Biochemist: How does a small binder grip a surface where acidic side chains, arginines and exposed hydrophobic groups sit side by side? That is the problem at this site on the putative membrane protein YkoI, from an unclassified Pseudoxanthomonas.

The target sequence is: MKMALCVALGLFGACLTTAQAAEPVGPQQVITLLQQAGYGEVRDLEYDDGLWEAEIRRPYGLWDEVSVDPATGEIFDLRGNRKVLSMRDLLAKLEGQGYRAFTDIDRDAGVWEVEATDPQGRRVDLKVSGYDGRILNSKFDD

The starting minibinder, 77 residues long, is: MSEEEYKRLLRKLFELQVEKFVERMREQPGVTARMTDEEREEEARDYYLGFFTEKELKSLGFDDEEIEEIRREARRQ

Structure prediction before any mutation:
């Protein structure tokens, strides 16, 4: 058994600029993030099926919904500056991922909620990004 | 998916969004809490129609004149 090996450790000046994975965004951070994004009043913060959900006050005095992905801090807002996929485009993207037999489709803030059959033939309730069709959460439909 | 099934799902989406908004209006203090459900439904429909594309509005059965009015009203919000 040989113990001695060359340990070459002469890399100084190497910049360790690592993109650290974001920690899941907690409730205090969600409120702060929404306030920093320009949402004035926030209420009724709730975590539901993998997303933070909150109500924000619109300029006309209406309370409306937004969602926040805890993994990324991404804000889903139907009236935001990012376009939300139409139902037709959403379904085409999900079909491309192997989902089929869509039922009970809803849109909540900038998030699509879809009942479908997954690629393994199981019924699932999906939360899907309205911006790009990424699956945010999948739960078996009992 | 057939075009008929797509239109059925789109109609169902619209009705669900309206229903959820009416529920929210019942819970808010002030004027919306004192409306009738018929008044709330009309307000909710006006609010959500502005979020549909022109193609979606056509699929829901609106004609060009109705779509222009929906677009005009949405710009006021």
């Amino acid at each position: 058994m040989k113990m001695a090996l060359c340990v070459a450790l002469g890399l100084f000046g190497a910049c360790l600029t690592t993109a650290q994975a974001a920690e899941p965004v907690g409730p205090q951070q969600v409120i702060t993030l929404l306030q920093q994004a320009g949402y004035g009043e926030v209420r009724d913060l709730e975590y539901d099926d993998g997303l933070w959900e909150a109500e924000i006050r619109r300029p006309y005095g209406l309370w409306d919904e937004v969602s926040v992905d805890p993994a990324t801090g991404e804000i889903f807002d139907l009236r935001g500056n990012r376009k939300v996929l139409s139902m037709r485009d959403l379904l085409a993207k999900l079909e491309g991922q192997g989902y089929r037999a869509f039922t009970d489709i809803d849109r909540d803030a900038g998030v699509w909620e879809v009942e479908a059959t997954d690629p393994q033939g199981r019924r699932v309730d999906l939360k899907v990004s309205g911006y790009d069709g990424r699956i945010l959460n999948s739960k078996f439909d009992d | 998916m057939s075009e008929e099934e797509y239109k059925r799902l789109l109609r169902k989406l619209f009705e669900l969004q309206v229903e959820k908004f009416v529920e929210r209006m019942r819970e808010q203090p002030g004027v919306t809490a004192r409306m009738t459900d018929e008044e709330r439904e009309e307000e909710a429909r006006d609010y959500y129609l502005g979020f549909f594309t022109e193609k979606e509005l056509k699929s829901l059965g609106f004609d060009d004149e109705e779509i222009e009015e929906i677009r005009r009203e949405a710009r006021r919000q």

Structural biologist: It has to cover the greasy patches while giving nearby charges suitable partners. At the start, the binder's helix 1 runs from target M87 and R88, past the strand bearing D104 and D106, to L62 and W63. Helix 2 meets target L78 and R79. Every structure and outcome here comes from computed predictions, and none from measurement.

Biochemist: Call the best design so far the template. What does Q28N+G50L do to it?

Structural biologist: Binder Q28, in helix 1, rests against target W63, while G50 in helix 2 has no steady partner. Predicted affinity falls. N28 keeps the W63 contact and adds a hydrogen bond to target R43, so the contacts don't explain the decline. The template stays.

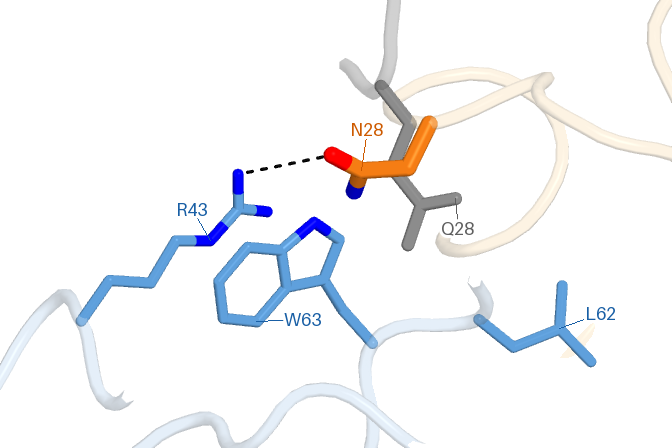
Binder Q28N is shown near target R43, L62 and W63, with the old side chain gray, the new one orange and the target residues blue. Here and below, any dashes link polar atoms that lie close in one sampled model; the description keeps to bonds found in a majority of the models.

Biochemist: And G50L alone?

Structural biologist: Replacing that uninvolved glycine leaves computed binding about the same, and the swap is not kept. The leucine finds no lasting contact either. This suggests that Q28N was the costly part of the previous pair, at least in that setting.

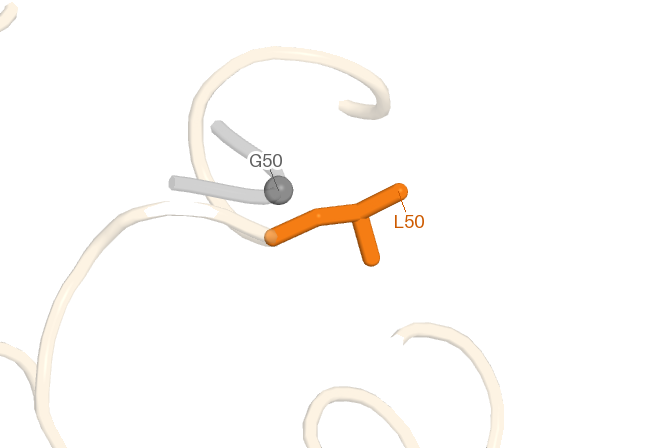
Binder G50L is shown with no target residue near enough to draw.

Biochemist: What about E3D+Y6M+L9I+Q77H?

Structural biologist: Binder E3 forms a salt bridge with target R88, Y6 lies against M87 and R88, and L9 touches M87. The backbone of binder Q77 hydrogen-bonds to target R79. Computed binding goes down sharply, and the variant cannot be placed reliably. Disturbed packing around target M87 is a plausible cause, but no single swap can be blamed.

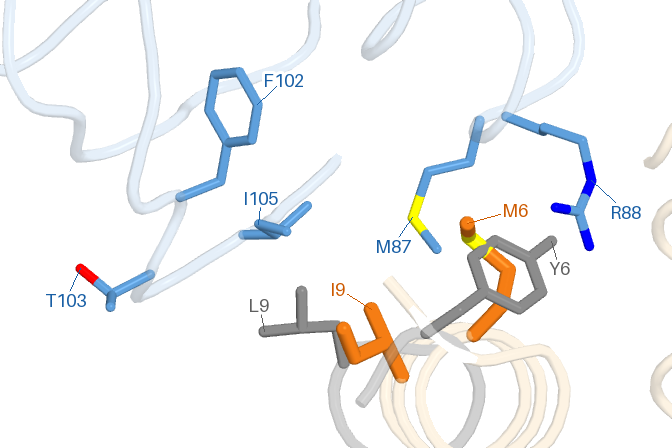
Binder L9I and Y6M are shown with target M87, R88, F102, T103 and I105.

Biochemist: How does L13F+Q28E+L49G+T53S fare?

Structural biologist: Binder L13, in helix 1, sits against target D106, R107 and W112, and Q28 against W63. Binder L49 and T53 have no steady partners. Predicted affinity hardly moves, so the template stands. F13 reaches target M87 and I105 as well, and E28 pairs with target R43, but binder Q17 loses its hold on R107. The gains and losses may cancel.

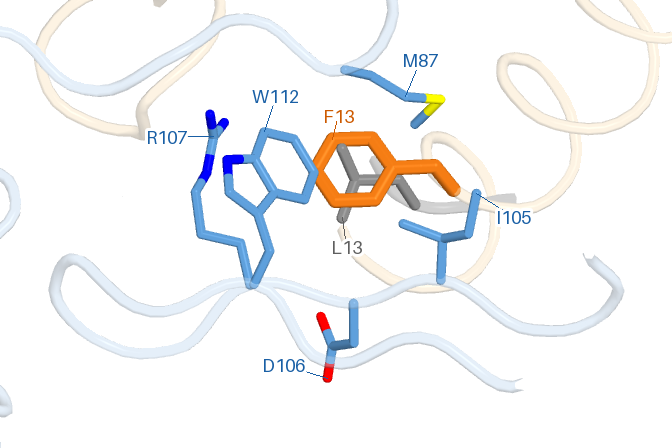
Binder L13F is shown among target M87, I105, D106, R107 and W112.

Biochemist: What happens with Y6N+L9M+E56I+Q77T?

Structural biologist: Binder Y6 and L9 cover target M87, and Q77 bonds to R79. Binder E56, in helix 3, touches target S86 and hydrogen-bonds to the M87 backbone. Predicted affinity is far lower, with no trustworthy arrangement of the complex. A small polar asparagine may cover M87 poorly compared with tyrosine, although the other swaps could contribute.

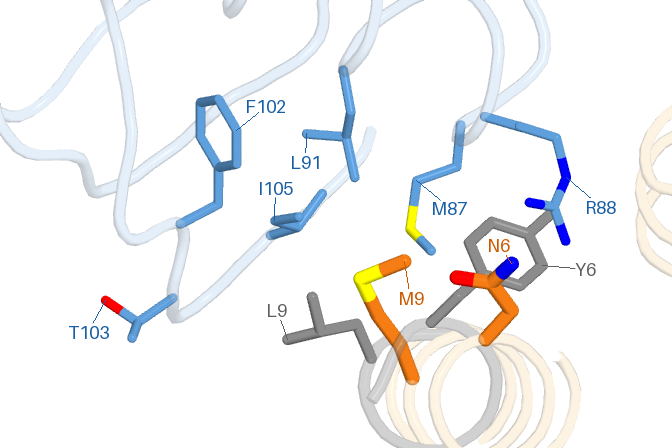
Binder L9M and Y6N are laid onto the template's pose beside target M87, R88, L91, F102, T103 and I105.

Biochemist: And E3Q+K12V+K20L+F51Y?

Structural biologist: Binder E3, K12 and K20 form salt bridges with target R88, D104 and D106, respectively. Binder F51, in helix 2, leans on target L78 and R79. The set is predicted to diminish binding greatly, and the binder's position becomes uncertain. Neutral side chains cannot make those salt bridges, which may be the reason, but F51Y is also a suspect.

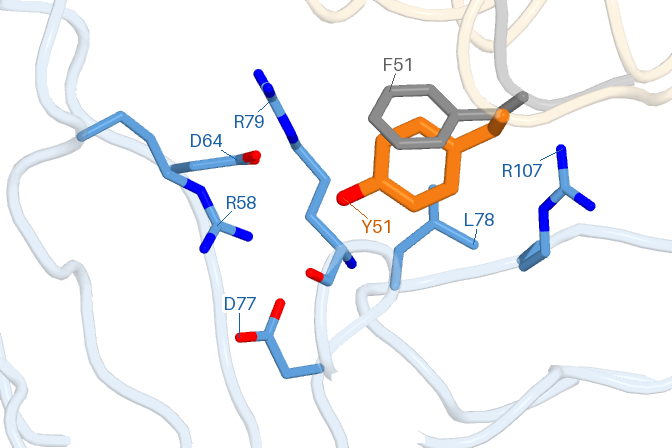
Binder F51Y is laid onto the template's pose near target residues including L78, R79 and R107.

Biochemist: What does K20R+F51Y+F52H+R76T give?

Structural biologist: Binder K20 pairs with target D106, F51 meets L78 and R79, and F52 grazes R107. Binder R76 has no regular contact. Computed binding goes down. The binder shifts, and although R20 bridges target D106 and D108, Y51 comes away and binder E56 loses its bond to the M87 backbone. The extra charge pairing apparently cannot offset those losses.

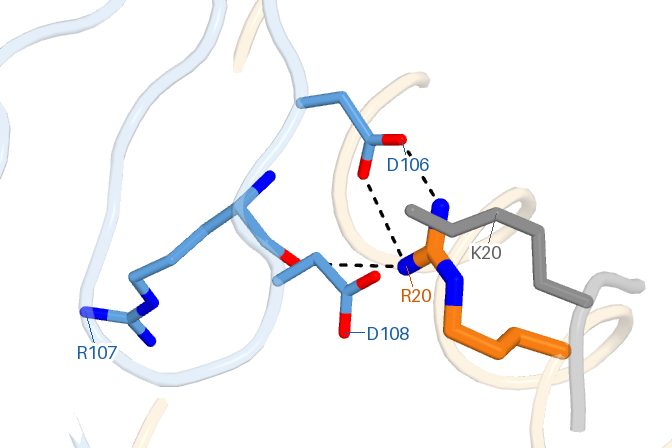
Binder K20R is shown with target D106, R107 and D108.

Biochemist: How about L16K+Q28N+Y48F+G50L?

Structural biologist: Binder L16, in helix 1, only brushes target I105 and D106. Q28 touches target W63, Y48 touches L78, and G50 has no partner. Predicted affinity rises, and this becomes the template.

The binder settles differently. K16 takes over from K12 in the salt bridge with target D104 and hydrogen-bonds to the I105 backbone. N28 contacts target L62 and W63, bonding to the latter's backbone. F48 disengages, while L50 now lies on target L78 and R79 and bonds to R107 through its own backbone. Lysine plausibly suits this acidic strand better than leucine. Since Q28N+G50L was unfavorable before, L16K, Y48F or both seem to make the difference, perhaps by repositioning the other two.

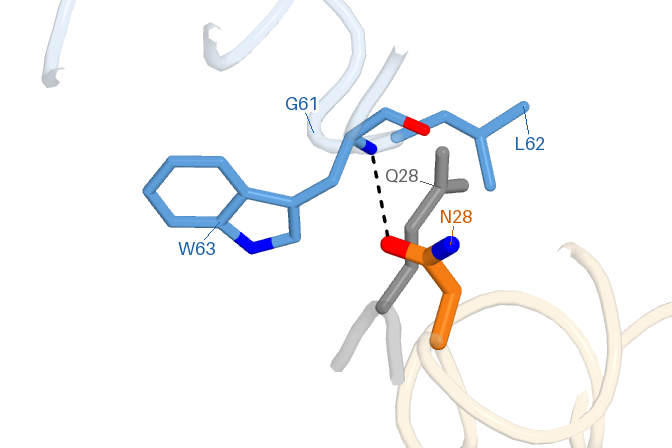
Binder Q28N is shown with target G61, L62 and W63, with the old binder laid onto the new pose.

Biochemist: From that template, what does M1K+E43D+Y47E+F51Y do?

Structural biologist: Binder M1 touches target F102, and its backbone bonds to E95. In helix 2, binder E43 pairs with target R79, Y47 rests on L78, and F51 on L78 and R107. Predicted affinity is lower. None of the new residues holds a steady contact, and binder L50 slips off L78. Loss of helix 2 packing probably contributes. Every trial with F51Y has fared poorly, though it never appears alone.

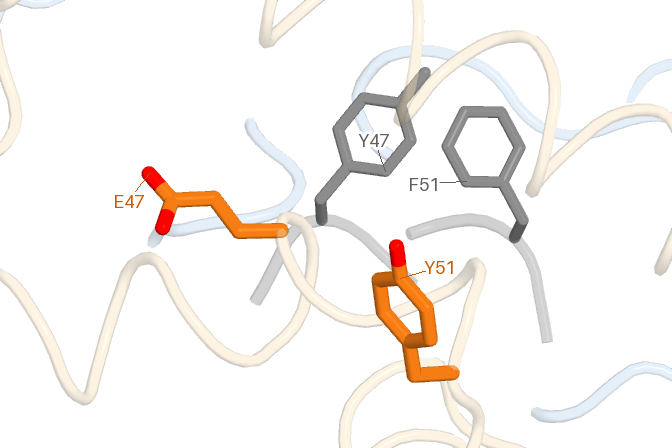
Binder F51Y and Y47E are shown with the old binder laid onto the new pose and no target residue in drawing range.

Biochemist: What about P29S+D46E?

Structural biologist: Neither binder P29 in helix 1 nor D46 in helix 2 steadily touches the target. Computed binding goes up, and both swaps join the template. The new residues make no steady contact either, though binder M1 regains target L91. Serine and glutamate generally fit within helices better than proline and aspartate, so the benefit may lie in the binder's own fold.

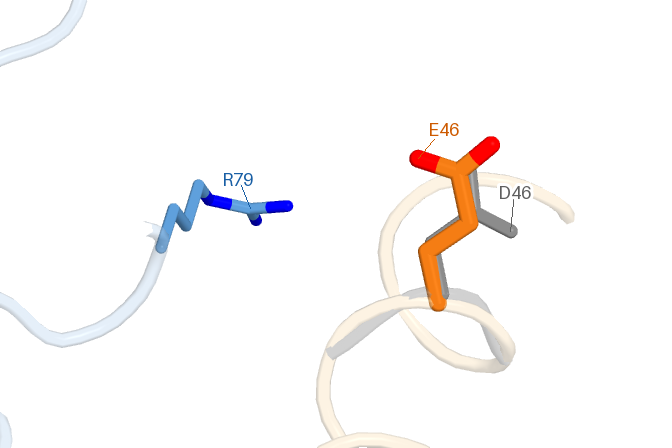
Binder D46E is shown near target R79.

Biochemist: And Y6V+L9M+Q17Y+R24Y?

Structural biologist: All are in helix 1. Y6 covers target M87 and R88, and L9 nestles between M87 and the stretch from F102 to I105. Q17 hydrogen-bonds to target D106 and the R107 backbone, while R24 pairs with D64, close to the like-charged R79. Predicted affinity falls steeply.

V6 keeps the same neighbors, but M9 retains only M87 and I105. Y17 bonds to the target backbone at R107 and D108 without holding D106, and Y24 merely skims L62 and W63. Thinner packing and lost bonds to the aspartates probably share the blame.

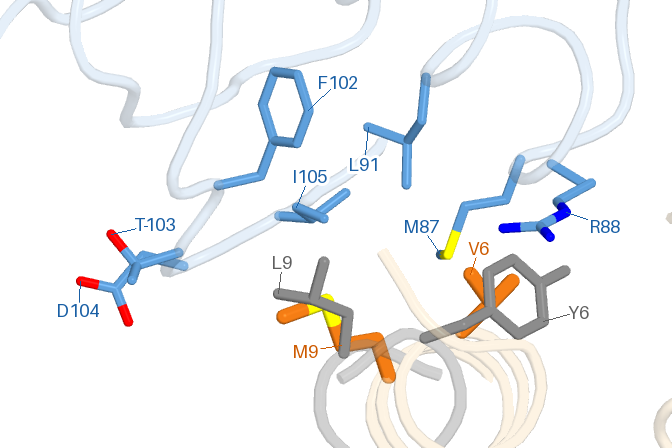
Binder L9M and Y6V are shown with target M87, R88, L91 and F102 through I105.

Biochemist: What comes of E66V?

Structural biologist: Binder E66 sits in helix 4 with no stable target contact. The swap is predicted to boost binding and is carried forward. Valine makes no such contact either, so the interface offers no explanation, even though the gain belongs to this swap alone.

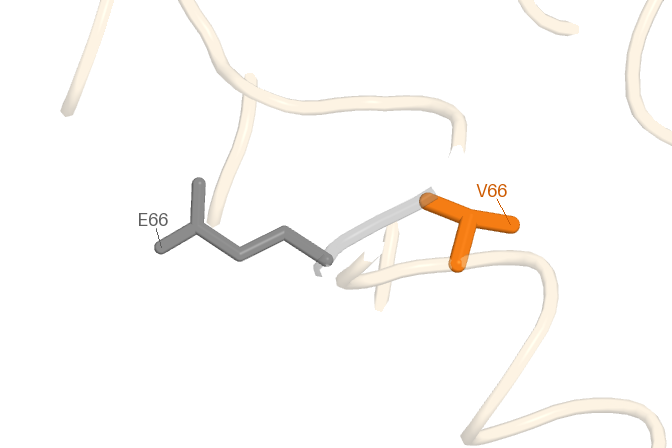
Binder E66V is shown with the old binder laid onto the new pose and no target residue close enough to draw.

Biochemist: And Q77R?

Structural biologist: In this template, the binder's terminal Q77 no longer has a regular partner. Computed binding is essentially unchanged, so the swap is left out. Arginine finds no partner, and although binder N28 adds packing against target W63, that seems to matter little.

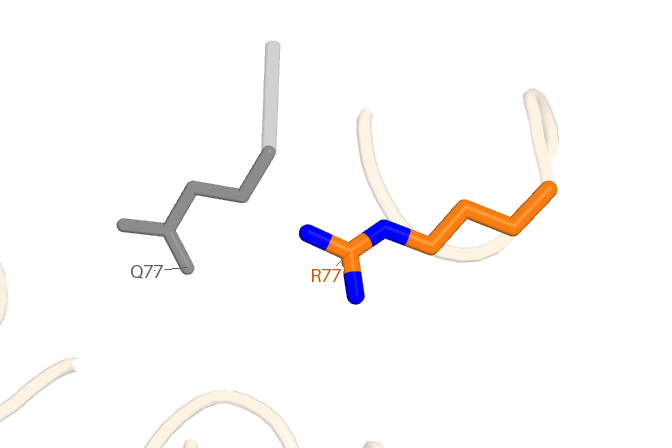
Binder Q77R is shown with the old binder laid onto the new pose and no target residue within drawing distance.

Biochemist: How does E3A+Y47L turn out?

Structural biologist: Binder E3 now just grazes target R88, while Y47 rests on L78. Predicted affinity is much lower. Neither replacement engages the target, and binder L50 loses its contacts with R79 and R107. The aromatic ring may help seat helix 2, though the loss of E3's charge cannot be ruled out.

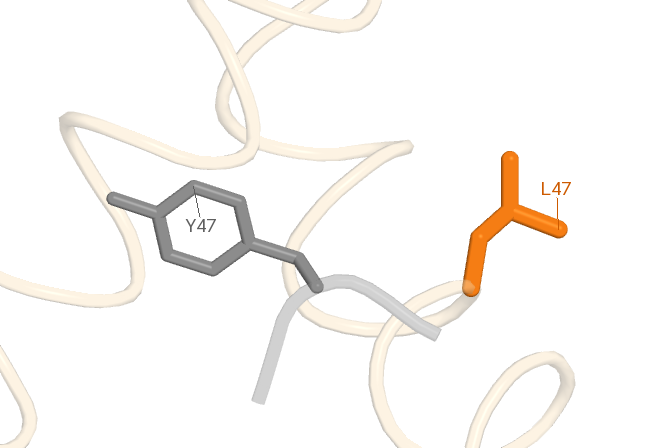
Binder Y47L is shown with the old binder laid onto the new pose and no target residue near enough to include.

Biochemist: What about L49G+E54P?

Structural biologist: Binder L49 in helix 2 and E54 in helix 3 both lack steady target contacts. Computed binding goes down a long way. The replacements lack them too, but binder K16 loses its bond to the target I105 backbone. Glycine and proline can both unsettle helices. L49G was tolerated in an earlier combination, so suspicion leans toward the proline or the pairing, although that template differed.

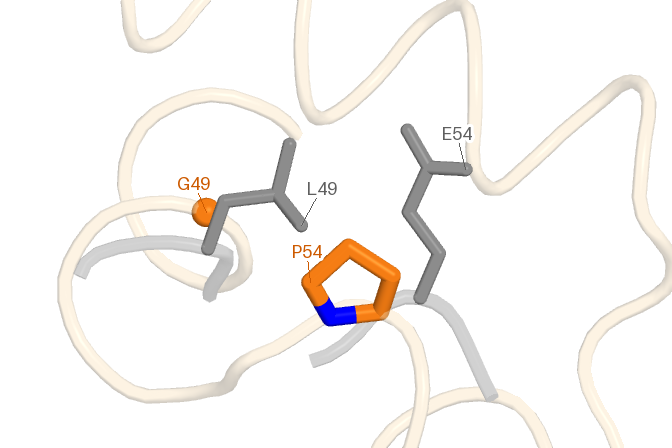
Binder L49G and E54P are shown with no target residue in drawing range.

Biochemist: What does G30P do?

Structural biologist: Binder G30, late in helix 1, has no consistent partner. With proline there, predicted affinity falls. P30 makes no steady contact, but elsewhere binder L9 leaves target M87, Y47 leaves L78, and L50 loses its bond to R107. A more constrained backbone may alter how both helices sit.

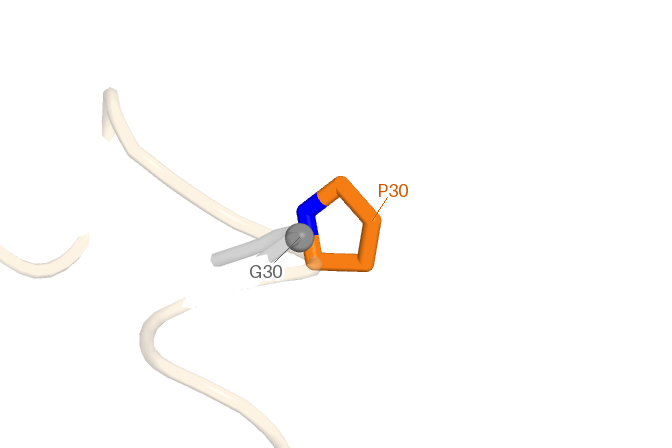
Binder G30P is shown with no target residue close enough to draw.

Biochemist: And K55E+Q77R?

Structural biologist: Neither binder K55, in helix 3, nor Q77 holds on to the target. Predicted affinity stays about level, and the template is retained. The replacements also lack partners, which may be why even a charge reversal is tolerated.

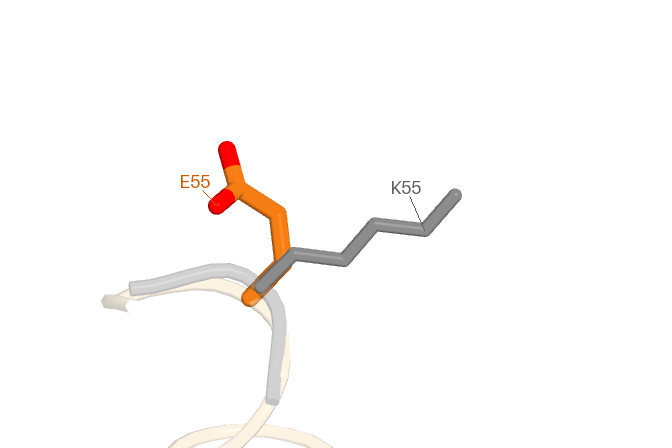
Binder K55E is shown with no target residue near enough to draw.

Biochemist: Which design is best overall?

Structural biologist: The one carrying L16K+Q28N+P29S+D46E+Y48F+G50L+E66V. Its predicted affinity is far higher than the starting design's, and its interface is modelled with confidence.

Its sequence is: MSEEEYKRLLRKLFEKQVEKFVERMRENSGVTARMTDEEREEEAREYFLLFFTEKELKSLGFDDEVIEEIRREARRQ

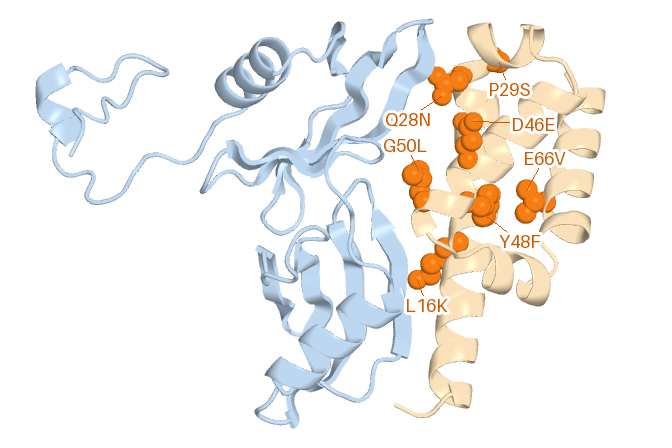
The whole final complex is shown with the target pale blue, the binder pale orange and the side chains that differ from the start as orange spheres.

Biochemist: So what does this target want from a binder?

Structural biologist: The predictions favor positive charges and hydrogen-bond donors along helix 1. Binder K16, Q17 and K20 engage the aspartates and backbone from target D104 to D108, and binder R24 pairs with target D64. They also favor hydrophobic cover: an aromatic Y6 with L9 and L10 around target M87, L13 against W112, and binder Y47, L50 and F51 around target L78, with the acidic binder E43 meeting target R79. Most of this evidence comes from grouped swaps, so individual roles remain inferences.

They disfavor combinations that strip helix 1 of its salt bridges, shrink binder Y6 or Y47, or add a hydroxyl to F51. They also disfavor the variants with new helical prolines, which suggests that residues away from the target matter for holding the contacting helices in place.